Nanobody substitutions against an EthD domain protein

Greasy side chains favor burial, while charged groups and exposed backbone need polar partners once water is displaced. A binder must handle both kinds of chemistry at this site on an EthD domain-containing protein from Roseobacteraceae. Every structure and outcome here is predicted, and none comes from a binding measurement.

Target sequence: MTVSLQVFYPTENNTTFDHAYYDTKHIAIVDEHMTPHTESVQIVKGLAGGSDMPAGFHTVATMIFKDQAALDSALAAAGPALEDIPNFFSGQPQMLIGKVQE

Starting nanobody: QVQLQESGGGLVQAGGSLRLSCAASGSISSFNAMDWDRQAPGKQRELVATINAKGRTNYADSVKGRFTISRDNAKNTVYLQMNSLKPEDTAVYYCNARKFSFFTPNESYWGQGTQVTVSS

Modelled complex:
């Protein structure tokens, strides 16, 4: 069963997001500790919300895993990535663990 | 649950210094970030400084080089040293603790705030 982890960085409450740091320093941390357990990693930058609304998120990271065991291994190694979040994001990340629907 | 209480605010002349303290009712070592925010009348709250669990700091551009955030985990206290104060630094200053993980719900705790007034 293919599973996913998504991390959302909301714009709500006037948060700030350092894209340059994220794209270089944070991604390097993710690539070292979490990416080896993934099938794929996709990073999406918020451009807009629906109906010409401002984007609700600065960035959304999506990781796809072969199975639950792979996800569990990535979460067990996630400490360095979680500790780094305050260096680029001033708010609370939102997280979704999901089943990838066929 | 953690309660946060700020202290050290007051009236100071431009160019002066203040040191704010944020005392926590419990351990601060498990929080991902401790923040100082400020809110001037009629304005939105803004992030001033943040320190993570490993001691790494970040600052708003408006305070870089003048303010220093620090933490003392043994005393469960976070500090904001404010130097070269300007009238535009006048605000209520709030302490905030943020906790987030994949295993537990996010938590955010706010203090009541301390007034800083900088006269010209």
């Amino acid at each position: 069963m293919t599973v996913s982890l998504q991390v959302f960085y909301p714009t709500e409450n006037n948060t700030t997001f350092d894209h340059a740091y994220y794209d270089t320093k944070h991604i390097a941390i993710v690539d070292e500790h979490m990416t080896p357990h993934t099938e794929s990693v996709q990073i999406v930058k918020g451009l807009a919300g629906g109906s010409d609304m401002p984007a609700g998120f600065h960035t959304v990271a999506t990781m796809i895993f072969k199975d639950q065991a792979a996800l569990d291994s990535a979460l067990a190694a996630a400490g360095p990535a979680l500790e780094d979040i305050p260096n680029f994001f001033s708010g609370q990340p939102q997280m979704l663990i999901g089943k990838v629907q066929e | 649950q953690v309660q946060l209480q700020e202290s050290g605010g007051g009236l100071v002349q431009a160019g002066g210094s203040l040191r704010l303290s944020c005392a926590a009712s419990g351990s601060i070592s498990s929080f991902n970030a401790m923040d100082w925010d400020r809110q001037a009348p009629g304005k939105q709250r803004e992030l001033v400084a943040t320190i993570n669990a490993k001691g790494r700091t970040n600052y708003a551009d408006s305070v870089k080089g003048r303010f220093t955030i620090s933490r003392d985990n043994a005393k469960n206290t976070v500090y904001l040293q404010m130097n070269s104060l300007k009238p535009e630094d006048t605000a209520v200053y709030y302490c905030n603790a943020r906790k987030f993980s994949f295993f537990t719900p996010n938590e955010s705790y706010w203090g009541q705030g301390t007034q800083v007034t900088v006269s010209s």

Numbering runs sequentially along each chain, without an antibody numbering scheme. Substitutions are always in the nanobody, whose binding loops are CDR1, CDR2 and CDR3. Each design is compared with the parent sequence, meaning the best one so far.

1. What does N58K do in CDR2? The design outperforms the starting sequence in silico. Asn58 hydrogen-bonds to the backbone of target Asn87. Lysine keeps that bond, lies against the same residue and adds a salt bridge to target Asp18, so its length and positive charge probably suit this spot. In CDR3, Phe100 and Ser108 also gain contact with target Gln92. N58K is carried forward.

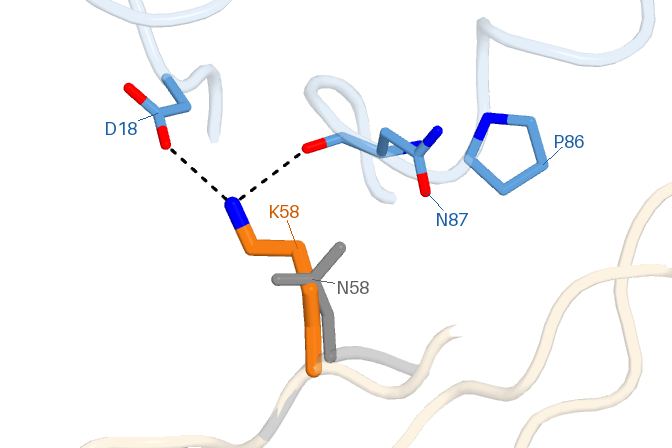
N58K beside target Asp18, Pro86 and Asn87, with the old side chain in gray, the new one in orange and target residues in blue. Only one of the repeated predictions is pictured each time, with dashes for its possible hydrogen bonds; some don't hold up in repeat predictions, and the text doesn't count them.

2. How do N106Y and E107K fare together in CDR3? The modelled interface deteriorates sharply. In the parent sequence, Asn106 hydrogen-bonds to the backbone of target Pro93, and the backbone of Glu107 bonds to target Gln92. The variant cannot be placed reliably on the target. Added bulk or the reversed charge may disturb this stretch, but the two effects cannot be separated.

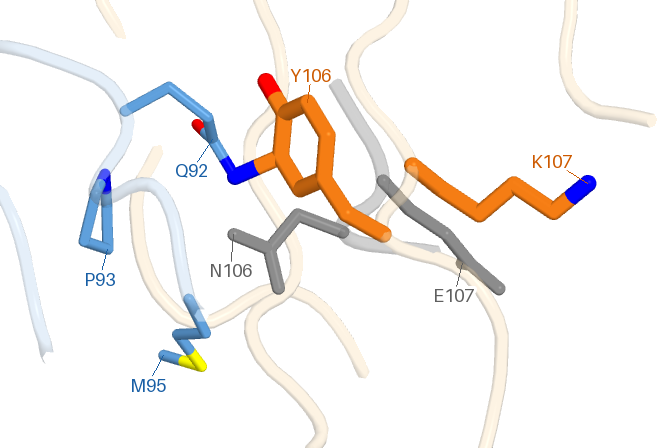
N106Y and E107K with target Gln92, Pro93 and Met95.

3. What follows from F102L in CDR3? This design underperforms in silico. Phe102 sits in a hydrophobic patch formed by target Leu5, Leu75, Ala78, Leu82 and Met95. Leucine loses Leu5 and Ala78, suggesting that its shape fits the patch less well. Ser108 also loses its contact with target Gln92.

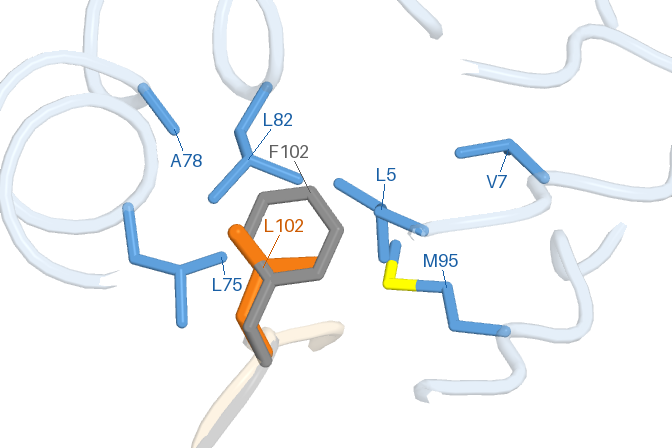
F102L among target Leu5, Val7, Leu75, Ala78, Leu82 and Met95.

4. What happens when F100Y and S108T are combined in CDR3? The modelled interface deteriorates. Phe100 rests against target Leu82, Ile85, Pro86, Gln92 and Pro93, whereas tyrosine gives up Pro86 and Gln92. Thr108 turns serine's contact with Gln92 into a hydrogen bond, and Arg98 gains contact with target Gly91. Tyrosine's hydroxyl may sit awkwardly on this largely nonpolar surface, though neither substitution is tested alone.

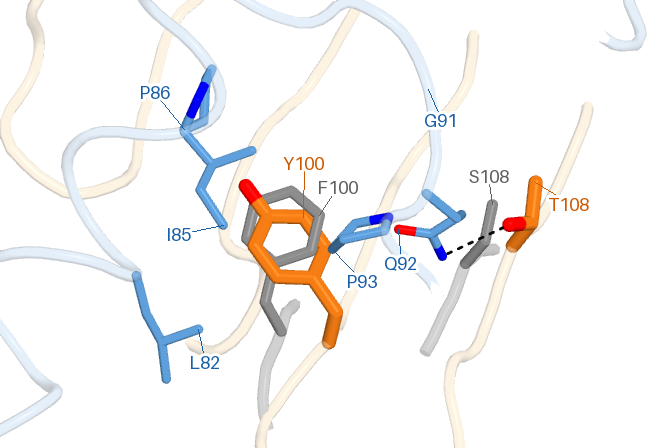
F100Y and S108T with target Leu82, Ile85, Pro86, Gly91, Gln92 and Pro93.

5. What comes of pairing R56D in CDR2 with F103R in CDR3? In silico, the pair outperforms the parent sequence. Arg56 only leans against target Asn87, while aspartate hydrogen-bonds to it. Arg103 keeps phenylalanine's contact with target Leu75 and adds a salt bridge to target Asp72, plausibly because its long stem and charged tip suit a border between greasy and acidic surface. Nanobody Lys54 loses a salt bridge to target Glu83. The gain belongs to the pair, and both are kept.

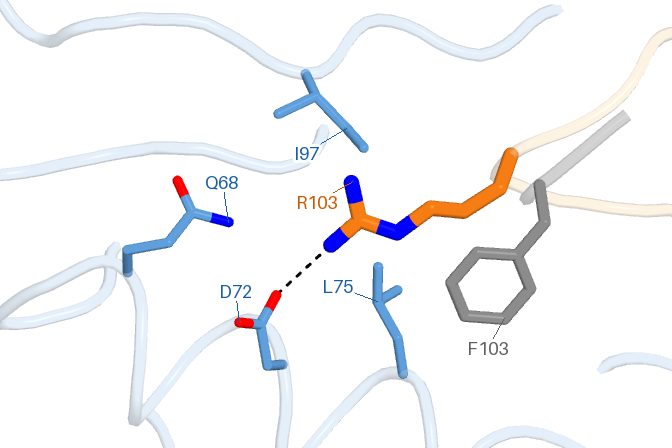
F103R near target Gln68, Asp72, Leu75 and Ile97.

6. What is the effect of N32S in CDR1 with R103E in CDR3? The combination underperforms in silico. Asn32 only grazes target Leu82, Glu83 and Pro86, and serine grazes just Pro86. Glu103 loses both the salt bridge to target Asp72 and the contact with Leu75, finding no lasting replacement. Placing an acid near Asp72 is the likelier cause, although N32S may contribute.

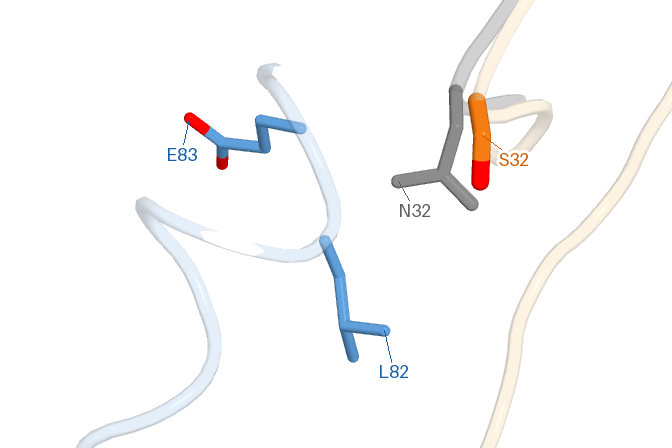
N32S beside target Leu82 and Glu83.

7. Does S108Q in CDR3 make a difference? The modelled interface is about as good as before. Serine now only brushes target Gln92, and the longer glutamine settles against it. That extra contact brings no clear benefit, so the parent sequence stays.

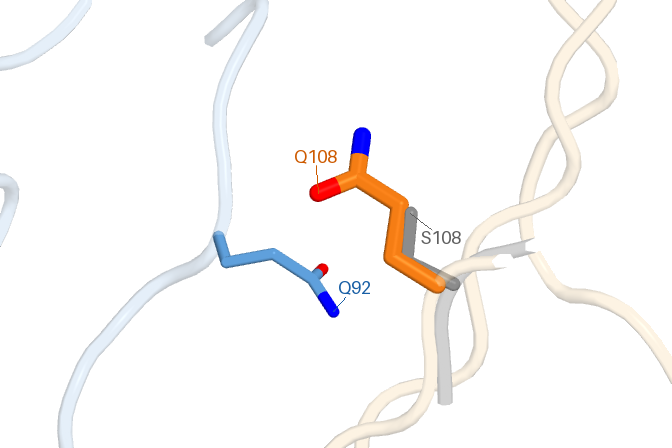
S108Q next to target Gln92.

8. How does CDR2 respond to A53S with D56N? The design performs much like the parent sequence in silico. Ser53 hydrogen-bonds to target Glu83, which alanine hardly reaches. Asn56 gives up aspartate's hydrogen bond to target Asn87 and stays only loosely in touch. The changes may cancel, or both may matter little. Neither is kept.

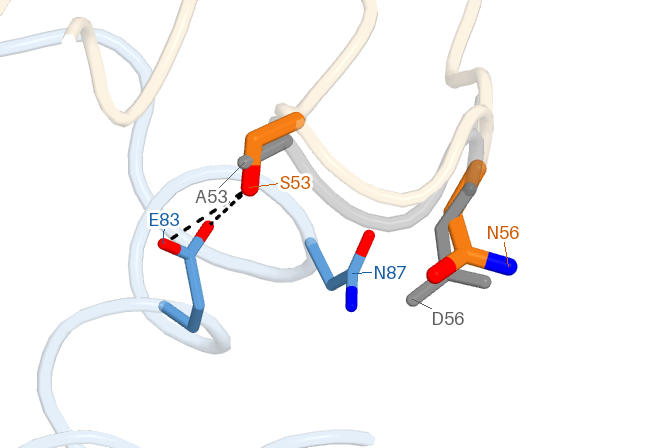
A53S and D56N with target Glu83 and Asn87.

9. Where does S101Y in CDR3 lead? The modelled interface improves. Serine skims target Leu82 and Met95, and tyrosine skims only Met95, so direct contacts do not explain the gain. Nearby Arg103 now lies against target Ile97, hinting that the ring may influence how the loop sits. S101Y joins the parent sequence.

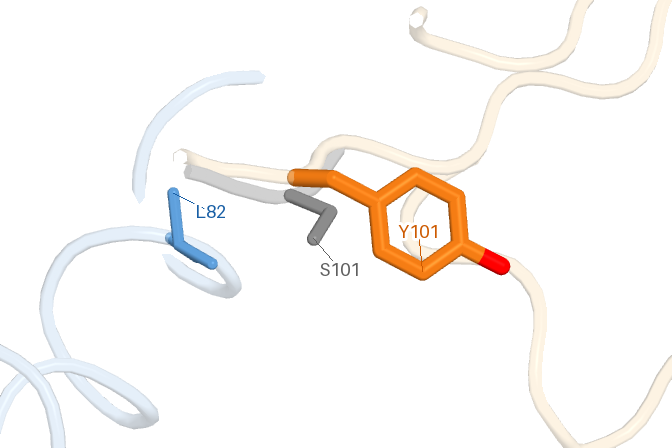
S101Y near target Leu82.

10. How does F102I in CDR3 compare? In silico it is roughly level with the parent sequence, which keeps Phe102. Isoleucine loses target Ala78 but retains Leu5, Leu75, Leu82 and Met95. The earlier leucine variant also lost Leu5, so reaching that residue may matter more than having an aromatic ring.

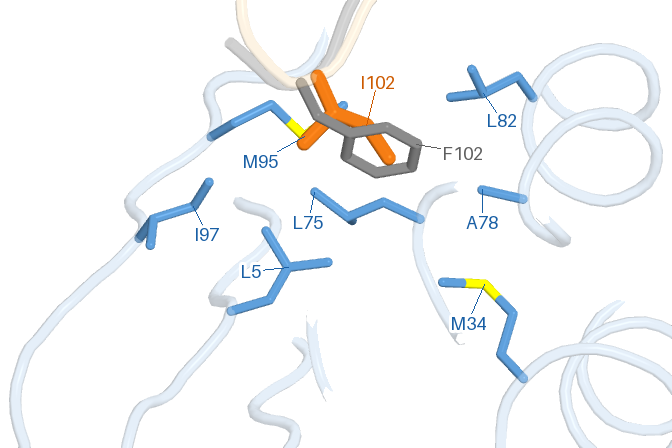
F102I among target Leu5, Met34, Leu75, Ala78, Leu82, Met95 and Ile97.

11. What does S108Q do now that Tyr101 is present? Again the modelled interface shows little net change. Glutamine makes fuller contact with target Gln92 than serine does, but this appears to add little in either background. Ser108 stays.

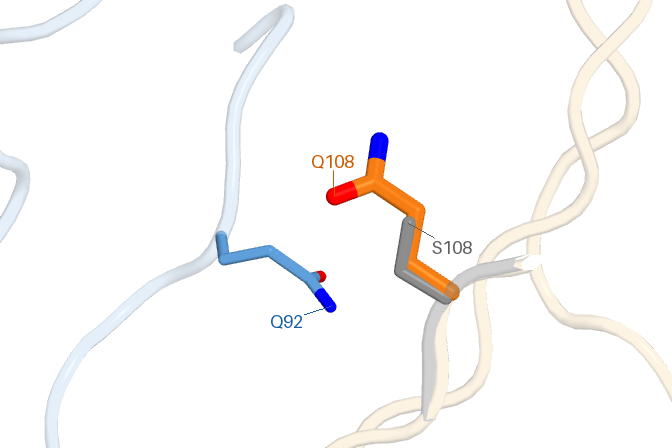
S108Q beside target Gln92.

12. What results from R98S in CDR3? The design underperforms by a wide margin in silico. Arg98 hydrogen-bonds to the backbone of target Phe89, Ser90 and Gly91 and lies along Ser90 and Gln92. With serine, no dependable binding arrangement is predicted. Arginine's long reach and spread of hydrogen-bond donors probably anchor this target loop in a way serine cannot.

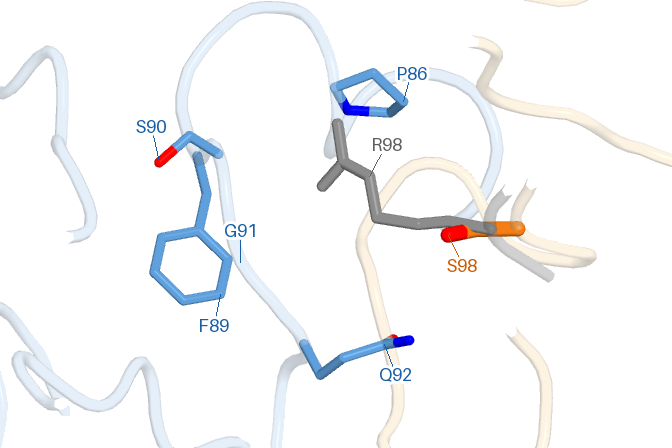
R98S, overlaid on the earlier design's pose, with target Pro86, Phe89, Ser90, Gly91 and Gln92.

13. What about N52F in CDR2? The modelled interface deteriorates severely. Asn52 hydrogen-bonds to the backbone of target Glu83 and sits against Pro86, while the variant's position on the target is uncertain. A large ring probably has too little room so close to this helix.

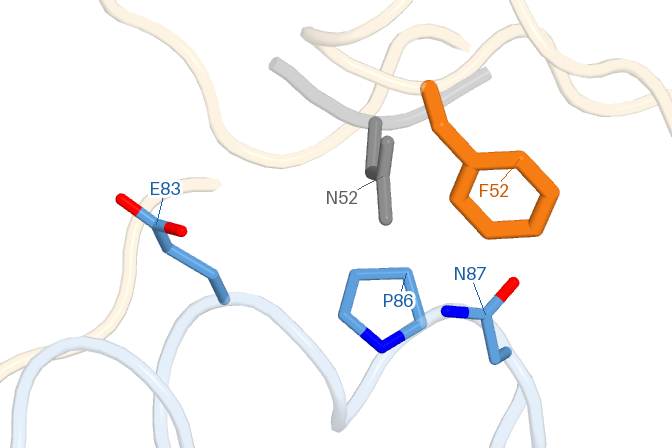
N52F with target Glu83, Pro86 and Asn87.

14. How do D56L in CDR2 and R103T in CDR3 work together? They underperform heavily in silico. Leu56 still touches target Asn87 but cannot hydrogen-bond to it. Thr103 loses the salt bridge to target Asp72 and only brushes Leu75 and Ile97. Nanobody Asn52 also leaves target Glu83 and Pro86 to bond with Asn87, while Asn32 moves against Pro86. Weakening both loops' contacts at once may explain the large drop, but each substitution's share is unknown.

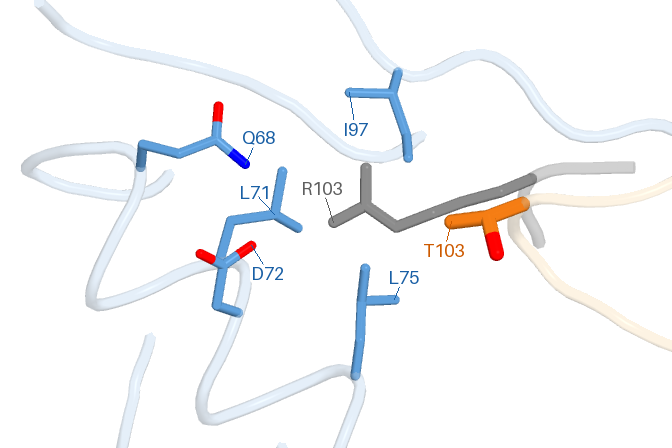
R103T near target Gln68, Leu71, Asp72, Leu75 and Ile97.

15. What does N52S change in CDR2? In silico performance is about the same, and Asn52 stays. Serine keeps the contact with target Pro86 but loses the hydrogen bond to the Glu83 backbone. That bond therefore seems dispensable, which points to bulk as the trouble with phenylalanine here.

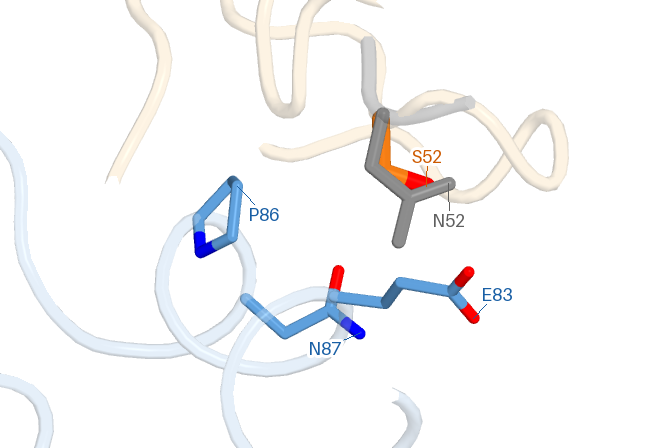
N52S with target Glu83, Pro86 and Asn87.

16. What is the outcome of Y101L in CDR3? The modelled interface deteriorates. Leucine lightly touches target Leu82 as well as the Met95 that tyrosine skims. Elsewhere, Phe100 loses target Gln92, Asn106 gains contact with it, and nanobody Asp56 comes close to the like-charged target Asp84. Position 101 again seems to act indirectly, perhaps by setting the loop's shape.

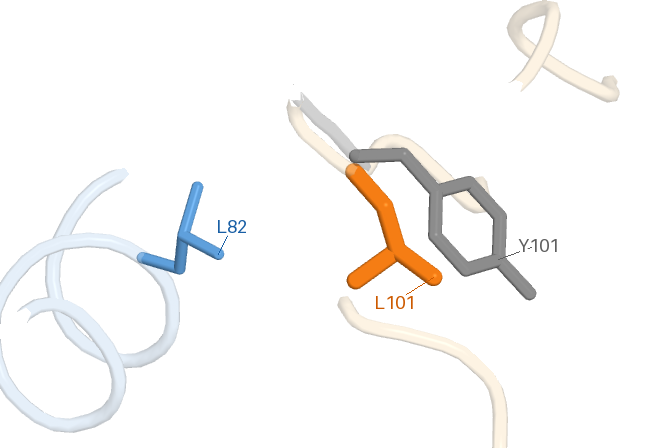
Y101L near target Leu82.

17. What happens when D56R restores the original CDR2 residue? The design underperforms the parent sequence in silico. Aspartate hydrogen-bonds to target Asn87 and rests against it, whereas arginine only grazes Tyr21 and Asn87. Nanobody Asn52 also loses its hold on target Glu83 and Pro86. This lone substitution shows that aspartate is favored over arginine in this background, perhaps because a short polar side chain fits without displacing its neighbor.

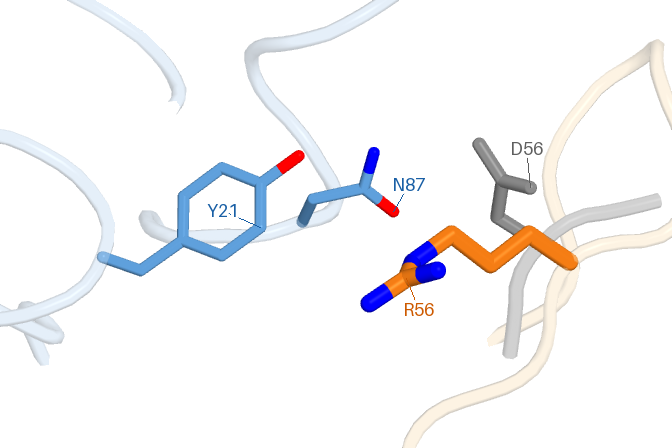
D56R beside target Tyr21 and Asn87.

The best design overall comes from step 9 and carries R56D, N58K, S101Y and F103R. It far outperforms the starting nanobody in silico, and its interface is predicted with confidence.

Final nanobody: QVQLQESGGGLVQAGGSLRLSCAASGSISSFNAMDWDRQAPGKQRELVATINAKGDTKYADSVKGRFTISRDNAKNTVYLQMNSLKPEDTAVYYCNARKFYFRTPNESYWGQGTQVTVSS

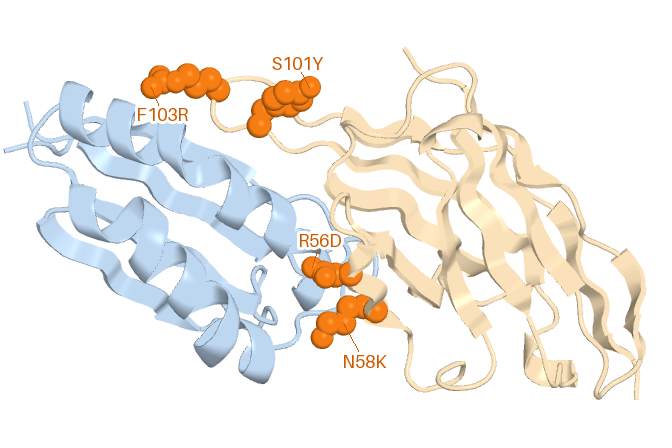
The final complex, with the target in pale blue, the nanobody in pale orange and side chains that differ from the start as orange spheres.

The predictions favor a binder that holds the target's loop from Phe89 to Pro93 through hydrogen bonds and covers the adjacent hydrophobic surface. In CDR3, that means arginine at 98, with Asn106 and Glu107 preserved. Phe100 covers target Ile85, Pro86 and Pro93, while position 102 needs a hydrophobic side chain that reaches target Leu5, either phenylalanine or isoleucine. Tyrosine is preferred at 101, and extra contact from 108 adds little.

Around this core, the models favor lysine at 58 facing target Asp18, a short polar residue such as aspartate at 56 facing Asn87, and a compact side chain at 52. Arginine at 103 facing target Asp72 also appears favorable, though it is only ever changed alongside another position. The predictions argue against serine at 98, a bulky ring at 52, leucine at 101 or 102, and arginine at 56. On the less certain evidence of paired substitutions, they also discourage tyrosine at 100, leucine at 56, and glutamate or threonine at 103.